The target is a four helix bundle protein from Luteitalea.

Target sequence: MDIKSFRDLDVWRTSMDLARRVYTATSRLPWPHRNEIGAQMRRASVSAPSNLAEGFRQGSLRAYTRHVRIAAGSMAELETQAQLATDLTLWPPEDGAEVKDLAVRTSQMLTALALSLEARSELRRRPR

Starting nanobody, numbered sequentially along the chain: EVQLVESGGGLVQAGGSLRLSCVASGIIIKNKMMAWYRQPPGNERDWVATIDGSLIIYADSVKGRFTVSRDNAKNTLYLQMNSLEPEDTATYYCWDFRNLIWGQGTLVTVSS

The predicted pose of the binder on its target:
């Protein structure tokens, strides 16, 4: 098992950077939001690199694809939560913009990767 | 400024081989998520292959015939295309997922 190989993935490094930025930004949320929506954002941000590492380590294409999709879903959650925190003026607009920009970029990488993996294994499956 | 420049396309007979190059400038592509796409004449771009770290994934239509590799010293991504078929005729592009940019493309024509 080569744990080092998932650390070499650009998408993993990008998602780790996003998670670090989310922790910094949410630490500045006022109480009680820091411990509510802030906790949700932190969980979503950690979910992406965790799922990438887990899926990569399992070694099958199917497992990796499934975890990449979970990671992409977590980015959609984070984007939504960051937008809500910004709309409610819970943190400086520049912090919200930074988190959203990184989440969007990470989501684009994850979505493109998932589509690539699914196209490689595409078998004319029924919708849903 | 970030640029991707593809080269190595040309006319080749069916069954032949070509190696495409994508030279990057303004970014270092080592360990970056990159891809190859192709656009057949009059059609939409189709995904060919993705590379991210040690992970390389190919479209089923090219698996076993095409190989992606990277030369970090030359900051260049390669696509080795073997056993070419007329259906491989397309303009080939490299793609950088982080900066969301395309190269200019290189035309590959496979005659029967």
């Amino acid at each position: 098992m080569d744990i080092k190989s998932f650390r070499d993935l650009d998408v993993w490094r990008t998602s780790m950077d996003l998670a670090r930025r989310v922790y910094t930004a949410t630490s500045r949320l006022p109480w009680p939001h820091r411990n509510e929506i802030g906790a949700q954002m932190r969980r979503a941000s950690v979910s992406a690199p965790s799922n990438l590492a887990e899926g990569f380590r399992q070694g099958s294409l199917r497992a990796y694809t499934r975890h990449v999709r979970i990671a992409a879903g977590s980015m959609a959650e984070l984007e939504t939560q960051a937008q809500l925190a910004t709309d409610l003026t819970l943190w400086p607009p520049e912090d919200g913009a930074e988190v959203k920009d990184l989440a969007v970029r990470t989501s684009q990488m994850l979505t493109a990767l998932a589509l690539s993996l699914e196209a490689r294994s595409e078998l004319r499956r029924r919708p849903r | 400024e970030v640029q991707l420049v593809e080269s190595g396309g040309g006319l080749v007979q069916a069954g032949g081989s070509l190696r495409l190059s994508c030279v990057a400038s303004g970014i270092i592509i080592k360990n970056k998520m990159m891809a190859w796409y192709r656009q057949p004449p009059g059609n939409e771009r189709d995904w060919v292959a993705t590379i991210d770290g040690s992970l390389i994934i190919y479209a089923d239509s090219v698996k076993g015939r095409f190989t992606v590799s990277r030369d970090n010293a030359k900051n260049t991504l390669y696509l080795q295309m073997n056993s070419l078929e007329p259906e491989d005729t397309a303009t080939y592009y490299c793609w950088d997922f982080r900066n969301l940019i395309w190269g200019q493309g290189t035309l590959v024509t496979v005659s029967s």

All structures and outcomes here are computed rather than measured, from predicted complexes assessed at the binding interface.

With D to Q at position 52 and F to M at position 97, the parent is predicted to remain the better binder. The parent's D52, in CDR2, rests on target L9 and D10 and hydrogen bonds to the backbone of D10 and V11, while F97, in CDR3, lies against target A112. The mutant has no reliable pose, so we cannot inspect its contacts or blame either change alone.

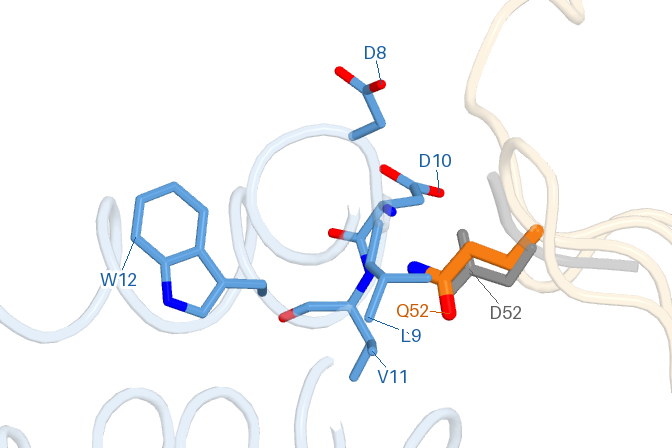
D to Q at position 52, overlaid on the parent's pose near target L9, D10 and V11, with the old side chain gray, the new one orange and target residues blue. The close-ups each come from a single predicted structure, whose polar contacts are dashed; the text counts only contacts that most of the models share.

For the binder carrying I to E at position 57, association is predicted to be less favorable than the parent's. I57, in CDR2, packs against target L117 and R120. Glutamate might look like a partner for that arginine, but no convincing complex emerges, perhaps because it puts a charge against the leucine.

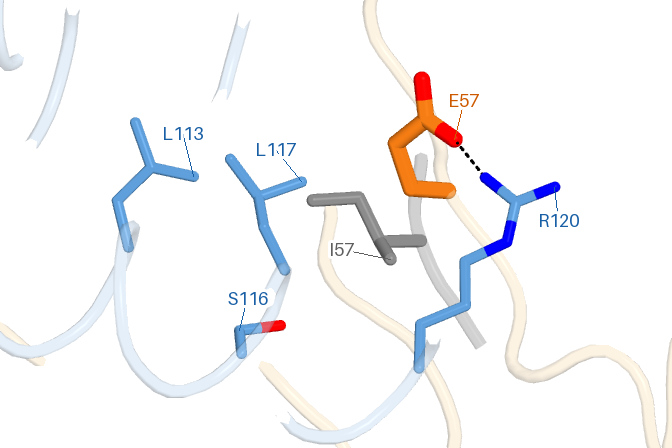
I to E at position 57, beside target L117 and R120.

Changing M to K at position 33 impairs predicted binding. M33, in CDR1, hydrogen bonds through its backbone to target D10 and lays its side chain on M109 and L113. Lysine is similarly flexible, but its charged tip probably suits that greasy surface poorly, and the placement becomes uncertain.

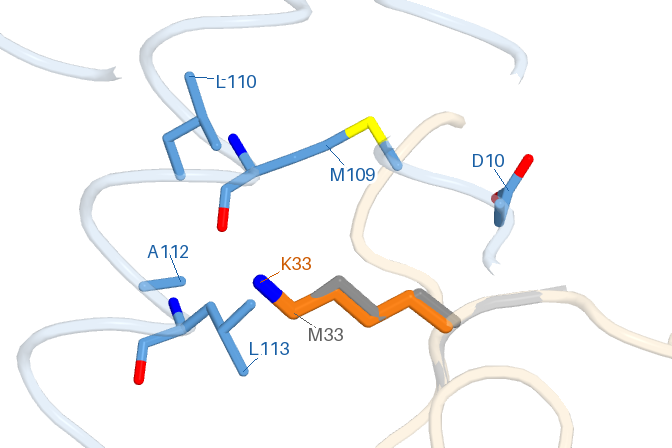
M to K at position 33, overlaid on the parent's pose near target D10, M109 and L113.

The mutant with M to Y at position 33 is also a weaker predicted binder than the parent, again without a dependable pose. Tyrosine is uncharged, but its rigid ring may not fit against target M109 and L113. Taken with lysine, this suggests the site wants something both nonpolar and pliable.

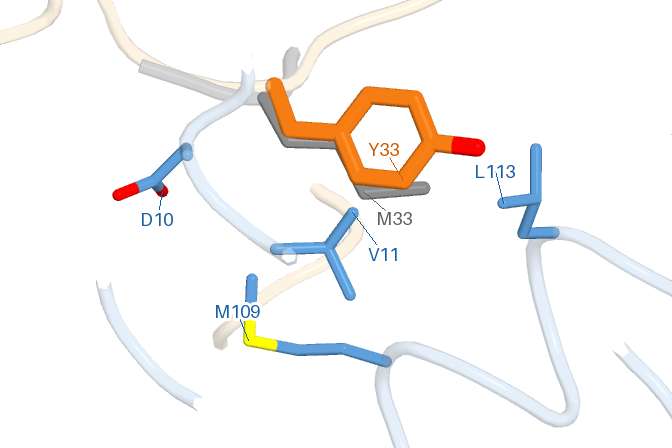
M to Y at position 33, among target D10, V11, M109 and L113.

With L to V at position 55, the modelled association seems to hold. L55, in CDR2, leans on target Y64, whereas the shorter valine only grazes L9 and F56. Hydrogen bonds from binder W47 to target S116 and from binder R98 to target R105 also disappear. The contacts do not explain why these losses cost so little, and we keep the parent.

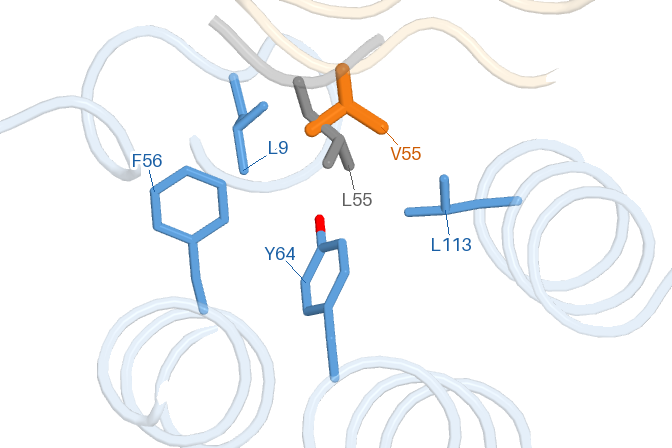
L to V at position 55, near target L9, F56 and Y64.

In silico, D to V at position 52 lowers affinity relative to the parent, and no trustworthy pose is found. Valine is close to aspartate in size, but its side chain cannot hydrogen bond to the backbone of target D10 and V11. Those bonds are the likely loss.

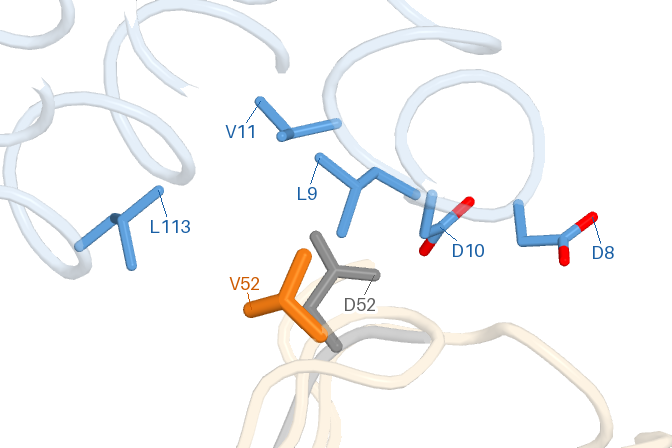
D to V at position 52, overlaid on the parent's pose near target L9, D10 and V11.

If we instead change D to L at position 52, the parent is expected to stay ahead. Leucine branches at the same carbon as aspartate and could in principle pack on target L9, yet the complex is poorly defined. Shape apparently cannot stand in for the carboxylate.

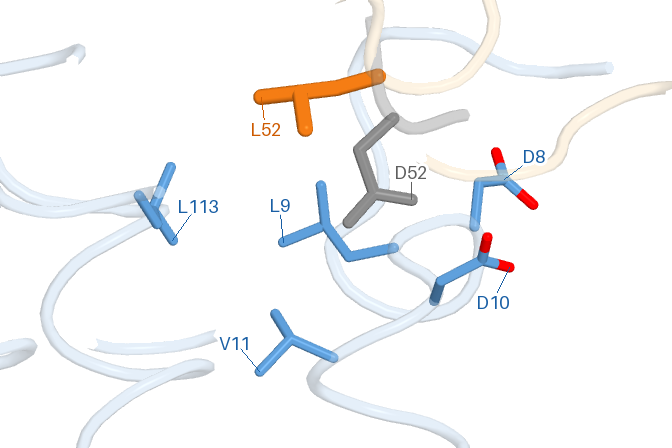
D to L at position 52, beside target L9, D10 and V11.

For the mutant pairing D to V at position 52 with S to N at position 54, predicted association is disfavored relative to the parent. S54, in CDR2, only brushes target S5 and F56. No firm pose results, just as with V52 alone, so the asparagine offers no evident rescue.

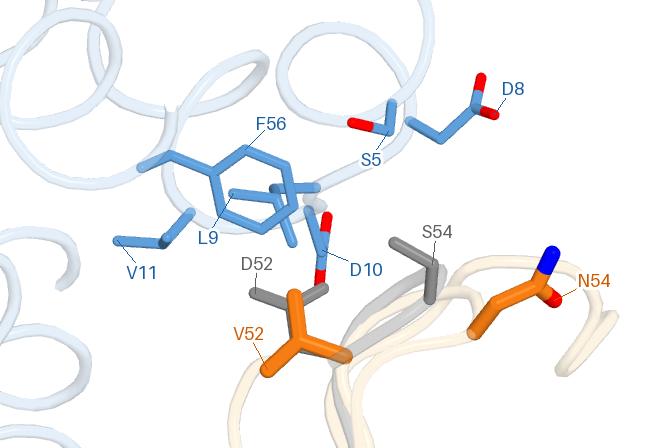
D to V at position 52 and S to N at position 54, overlaid on the parent's pose near target S5, D10, V11 and F56.

Changing T to S at position 50 together with L to I at position 55 weakens predicted binding. In the parent's CDR2, T50 hydrogen bonds to target S116 and L55 meets Y64. Serine keeps the hydroxyl and isoleucine stays nonpolar, yet the binder no longer docks convincingly. The contacts offer no explanation, and neither change is isolated.

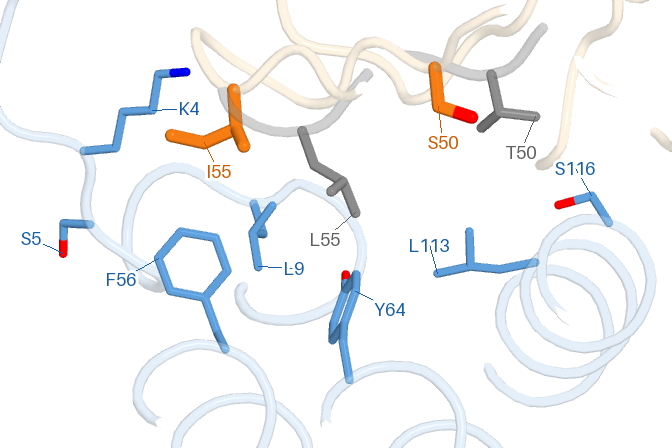
T to S at position 50 and L to I at position 55, with target F56, Y64 and S116.

The mutant with D to R at position 52 is a weaker predicted binder than the parent and has no settled pose. Target D10 might seem to invite a positive charge, but the parent's aspartate bonds to its backbone. Arginine is much longer and donates hydrogen bonds, where an acceptor is probably needed.

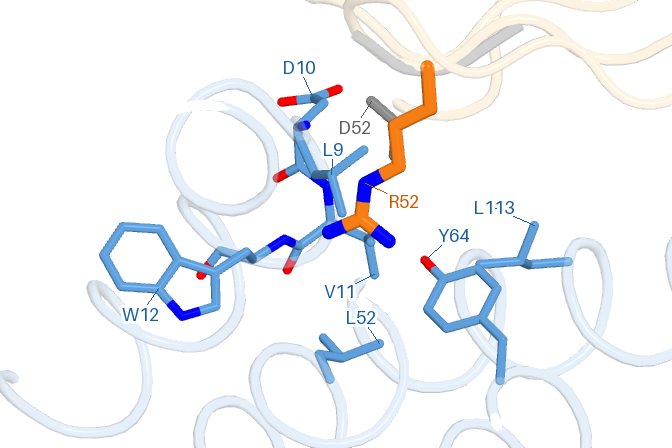
D to R at position 52, overlaid on the parent's pose near target L9, D10 and V11.

With G to P at position 53 and F to L at position 97, the computed association seems to deteriorate. Binder G53 skims target D8 and L9, and F97 sits on A112. Proline could distort CDR2 right beside D52, but with two changes and no credible pose, we cannot tell what leucine contributes.

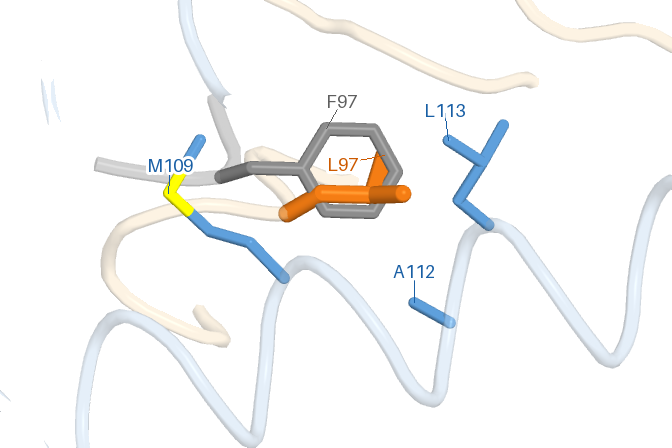
F to L at position 97, near target M109, A112 and L113.

In silico, K to Q at position 32 leaves affinity on par with the parent's. Both side chains make only glancing contact with target D10, so the positive charge at this CDR1 position seems to add little. The change is not carried forward.

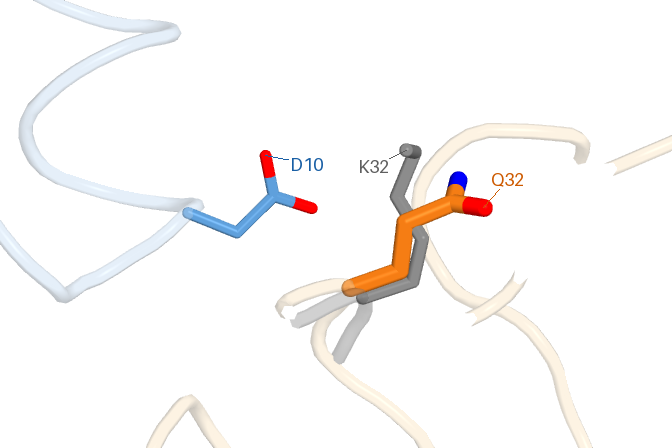
K to Q at position 32, beside target D10.

If we combine D to Q at position 52 with L to F at position 100, the parent is predicted to bind better. L100, in CDR3, sits at the fringe of target R105 and Q108. Both mutants containing Q52 lack a reliable pose, which casts suspicion on the longer, neutral glutamine, although it is never tested alone.

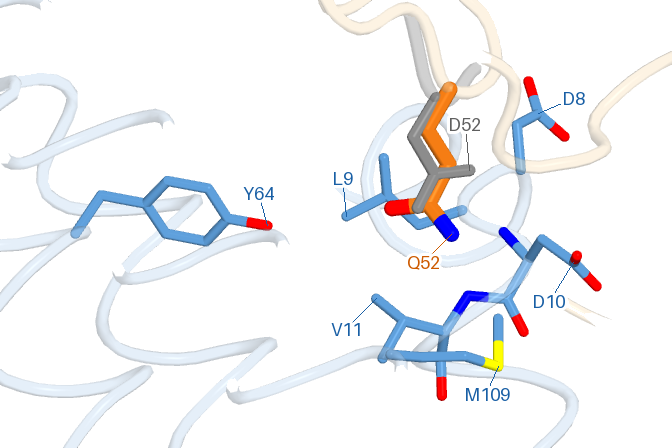
D to Q at position 52, overlaid on the parent's pose near target L9, D10 and V11.

For the binder carrying F to V at position 97, predicted association is strongly favored over the parent's. The phenylalanine rested on target A112, while valine packs on M109. Around it, binder W95 takes over A112, R98 reaches M109, and M33 gains target V11. Removing the ring probably lets CDR3 and its neighbors settle closer to the helices, so a smaller residue yields more packing overall. This mutant becomes the parent.

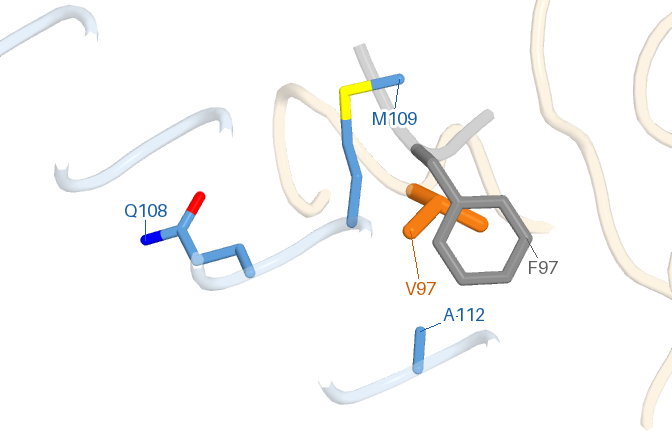
F to V at position 97, facing target Q108, M109 and A112.

Changing K to R at position 30 along with L to N at position 100 improves predicted binding. Position 30, in CDR1, has no consistent target contact with either residue. Position 100 lies against target Q108 before and after, and asparagine may suit that polar neighbor better. Binder W95 and V97 now also meet Q108, and R98 packs on target T14. The new contacts are in CDR3, but we cannot divide the credit, and both changes pass into the new parent.

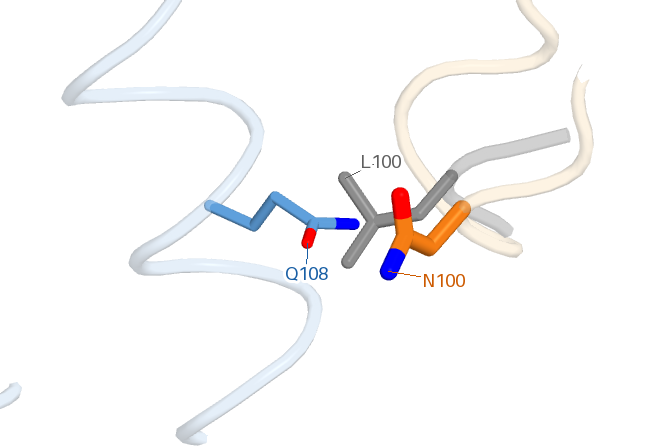
L to N at position 100, beside target Q108.

The mutant with D to W at position 52 is a far weaker predicted binder than the parent, with no believable pose. The bulky indole cannot replace aspartate as an acceptor for the backbone of target D10 and V11, and it probably crowds the site too. The changes gained in CDR1 and CDR3 do not make this position forgiving.

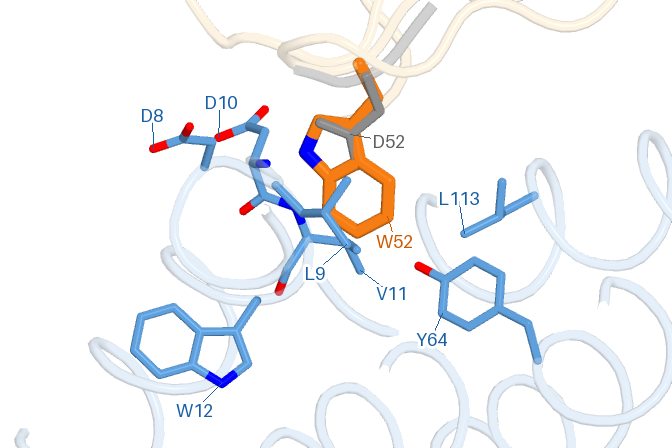
D to W at position 52, overlaid on the parent's pose near target L9, D10, V11 and W12.

With L to F at position 55, the modelled association seems to improve. Leucine packed only against target Y64, whereas phenylalanine spans F56, L61, Y64 and L117. The ring appears to fill an aromatic and aliphatic patch that leucine and valine leave mostly unused. Binder V97 gives up its contact with target Q108, evidently an affordable loss, and F55 joins the parent.

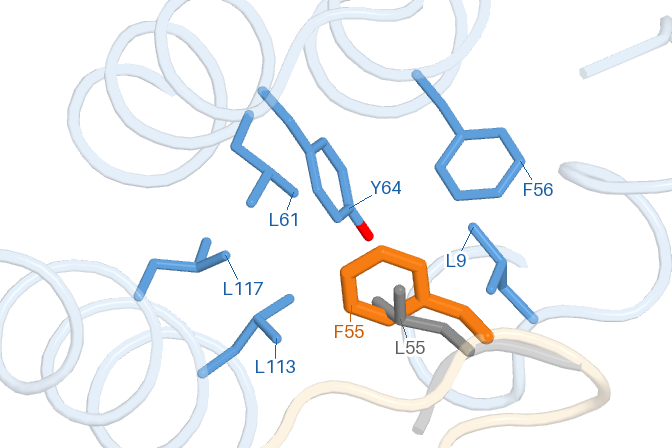
L to F at position 55, among target F56, L61, Y64 and L117.

In silico, F to L at position 55 together with V to F at position 97 lowers affinity sharply relative to the parent. These changes restore the starting residues at both positions. L55 leaves the patch around target Y64 for L9, while F97 spreads over Q108, M109 and A112. The binder appears to shift: its N31 backbone hydrogen bonds to target R13, I57 meets S116, and R98 forms a salt bridge with D17. Meanwhile binder M33 loses target V11, W95 loses A112, and D60 loses its salt bridge with R120. The new contacts apparently cannot compensate, and the parent stays.

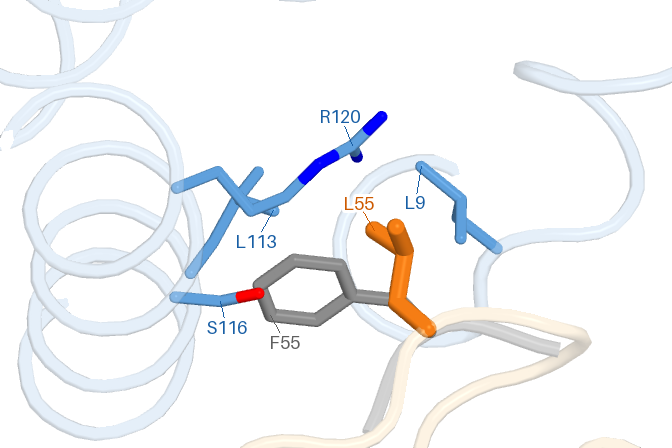
F to L at position 55, with the parent laid onto the mutant's pose near target L9, L113, S116 and R120.

The best design overall carries K to R at position 30, L to F at position 55, F to V at position 97 and L to N at position 100. It has a confidently modelled interface and is predicted to bind far better than the starting nanobody.

Final sequence: EVQLVESGGGLVQAGGSLRLSCVASGIIIRNKMMAWYRQPPGNERDWVATIDGSFIIYADSVKGRFTVSRDNAKNTLYLQMNSLEPEDTATYYCWDVRNNIWGQGTLVTVSS

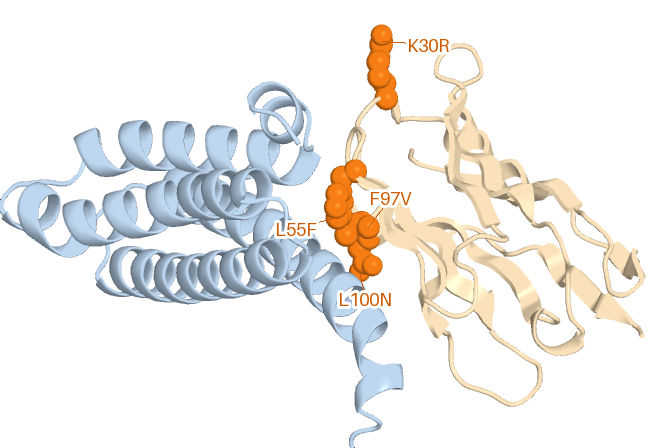
The whole final complex, with the target pale blue, the binder pale orange and the side chains that differ from the start as orange spheres.

For this target, the predictions favor a short hydrogen bond acceptor at binder position 52, against the backbone around target D10, and only aspartate serves among the residues tried. They favor nonpolar side chains sized to their sites: flexible methionine at 33 on target V11, M109 and L113, phenylalanine at 55 in the patch of F56, L61, Y64 and L117, and isoleucine at 57 on L61, L117 and R120. At 97 they favor a compact valine on target M109, which seems to leave room for binder W95 on A112.

Polar contacts complete the modelled interface, though their individual worth is untested. Binder W47 and T50 hydrogen bond to target S116, D60 pairs with R120, R98 bonds to T14, R105 and Q108, and N99 bonds to R105. Binder R30 and N100 are supported only as a pair, and position 32 takes lysine or glutamine about equally.

The predictions argue against hydrophobic, bulky or positive replacements for binder D52, lysine or tyrosine at 33, glutamate at 57 and phenylalanine at 97. In particular, a nearby target charge is a poor reason to add the opposite charge where the binder already packs on nonpolar surface or bonds to backbone.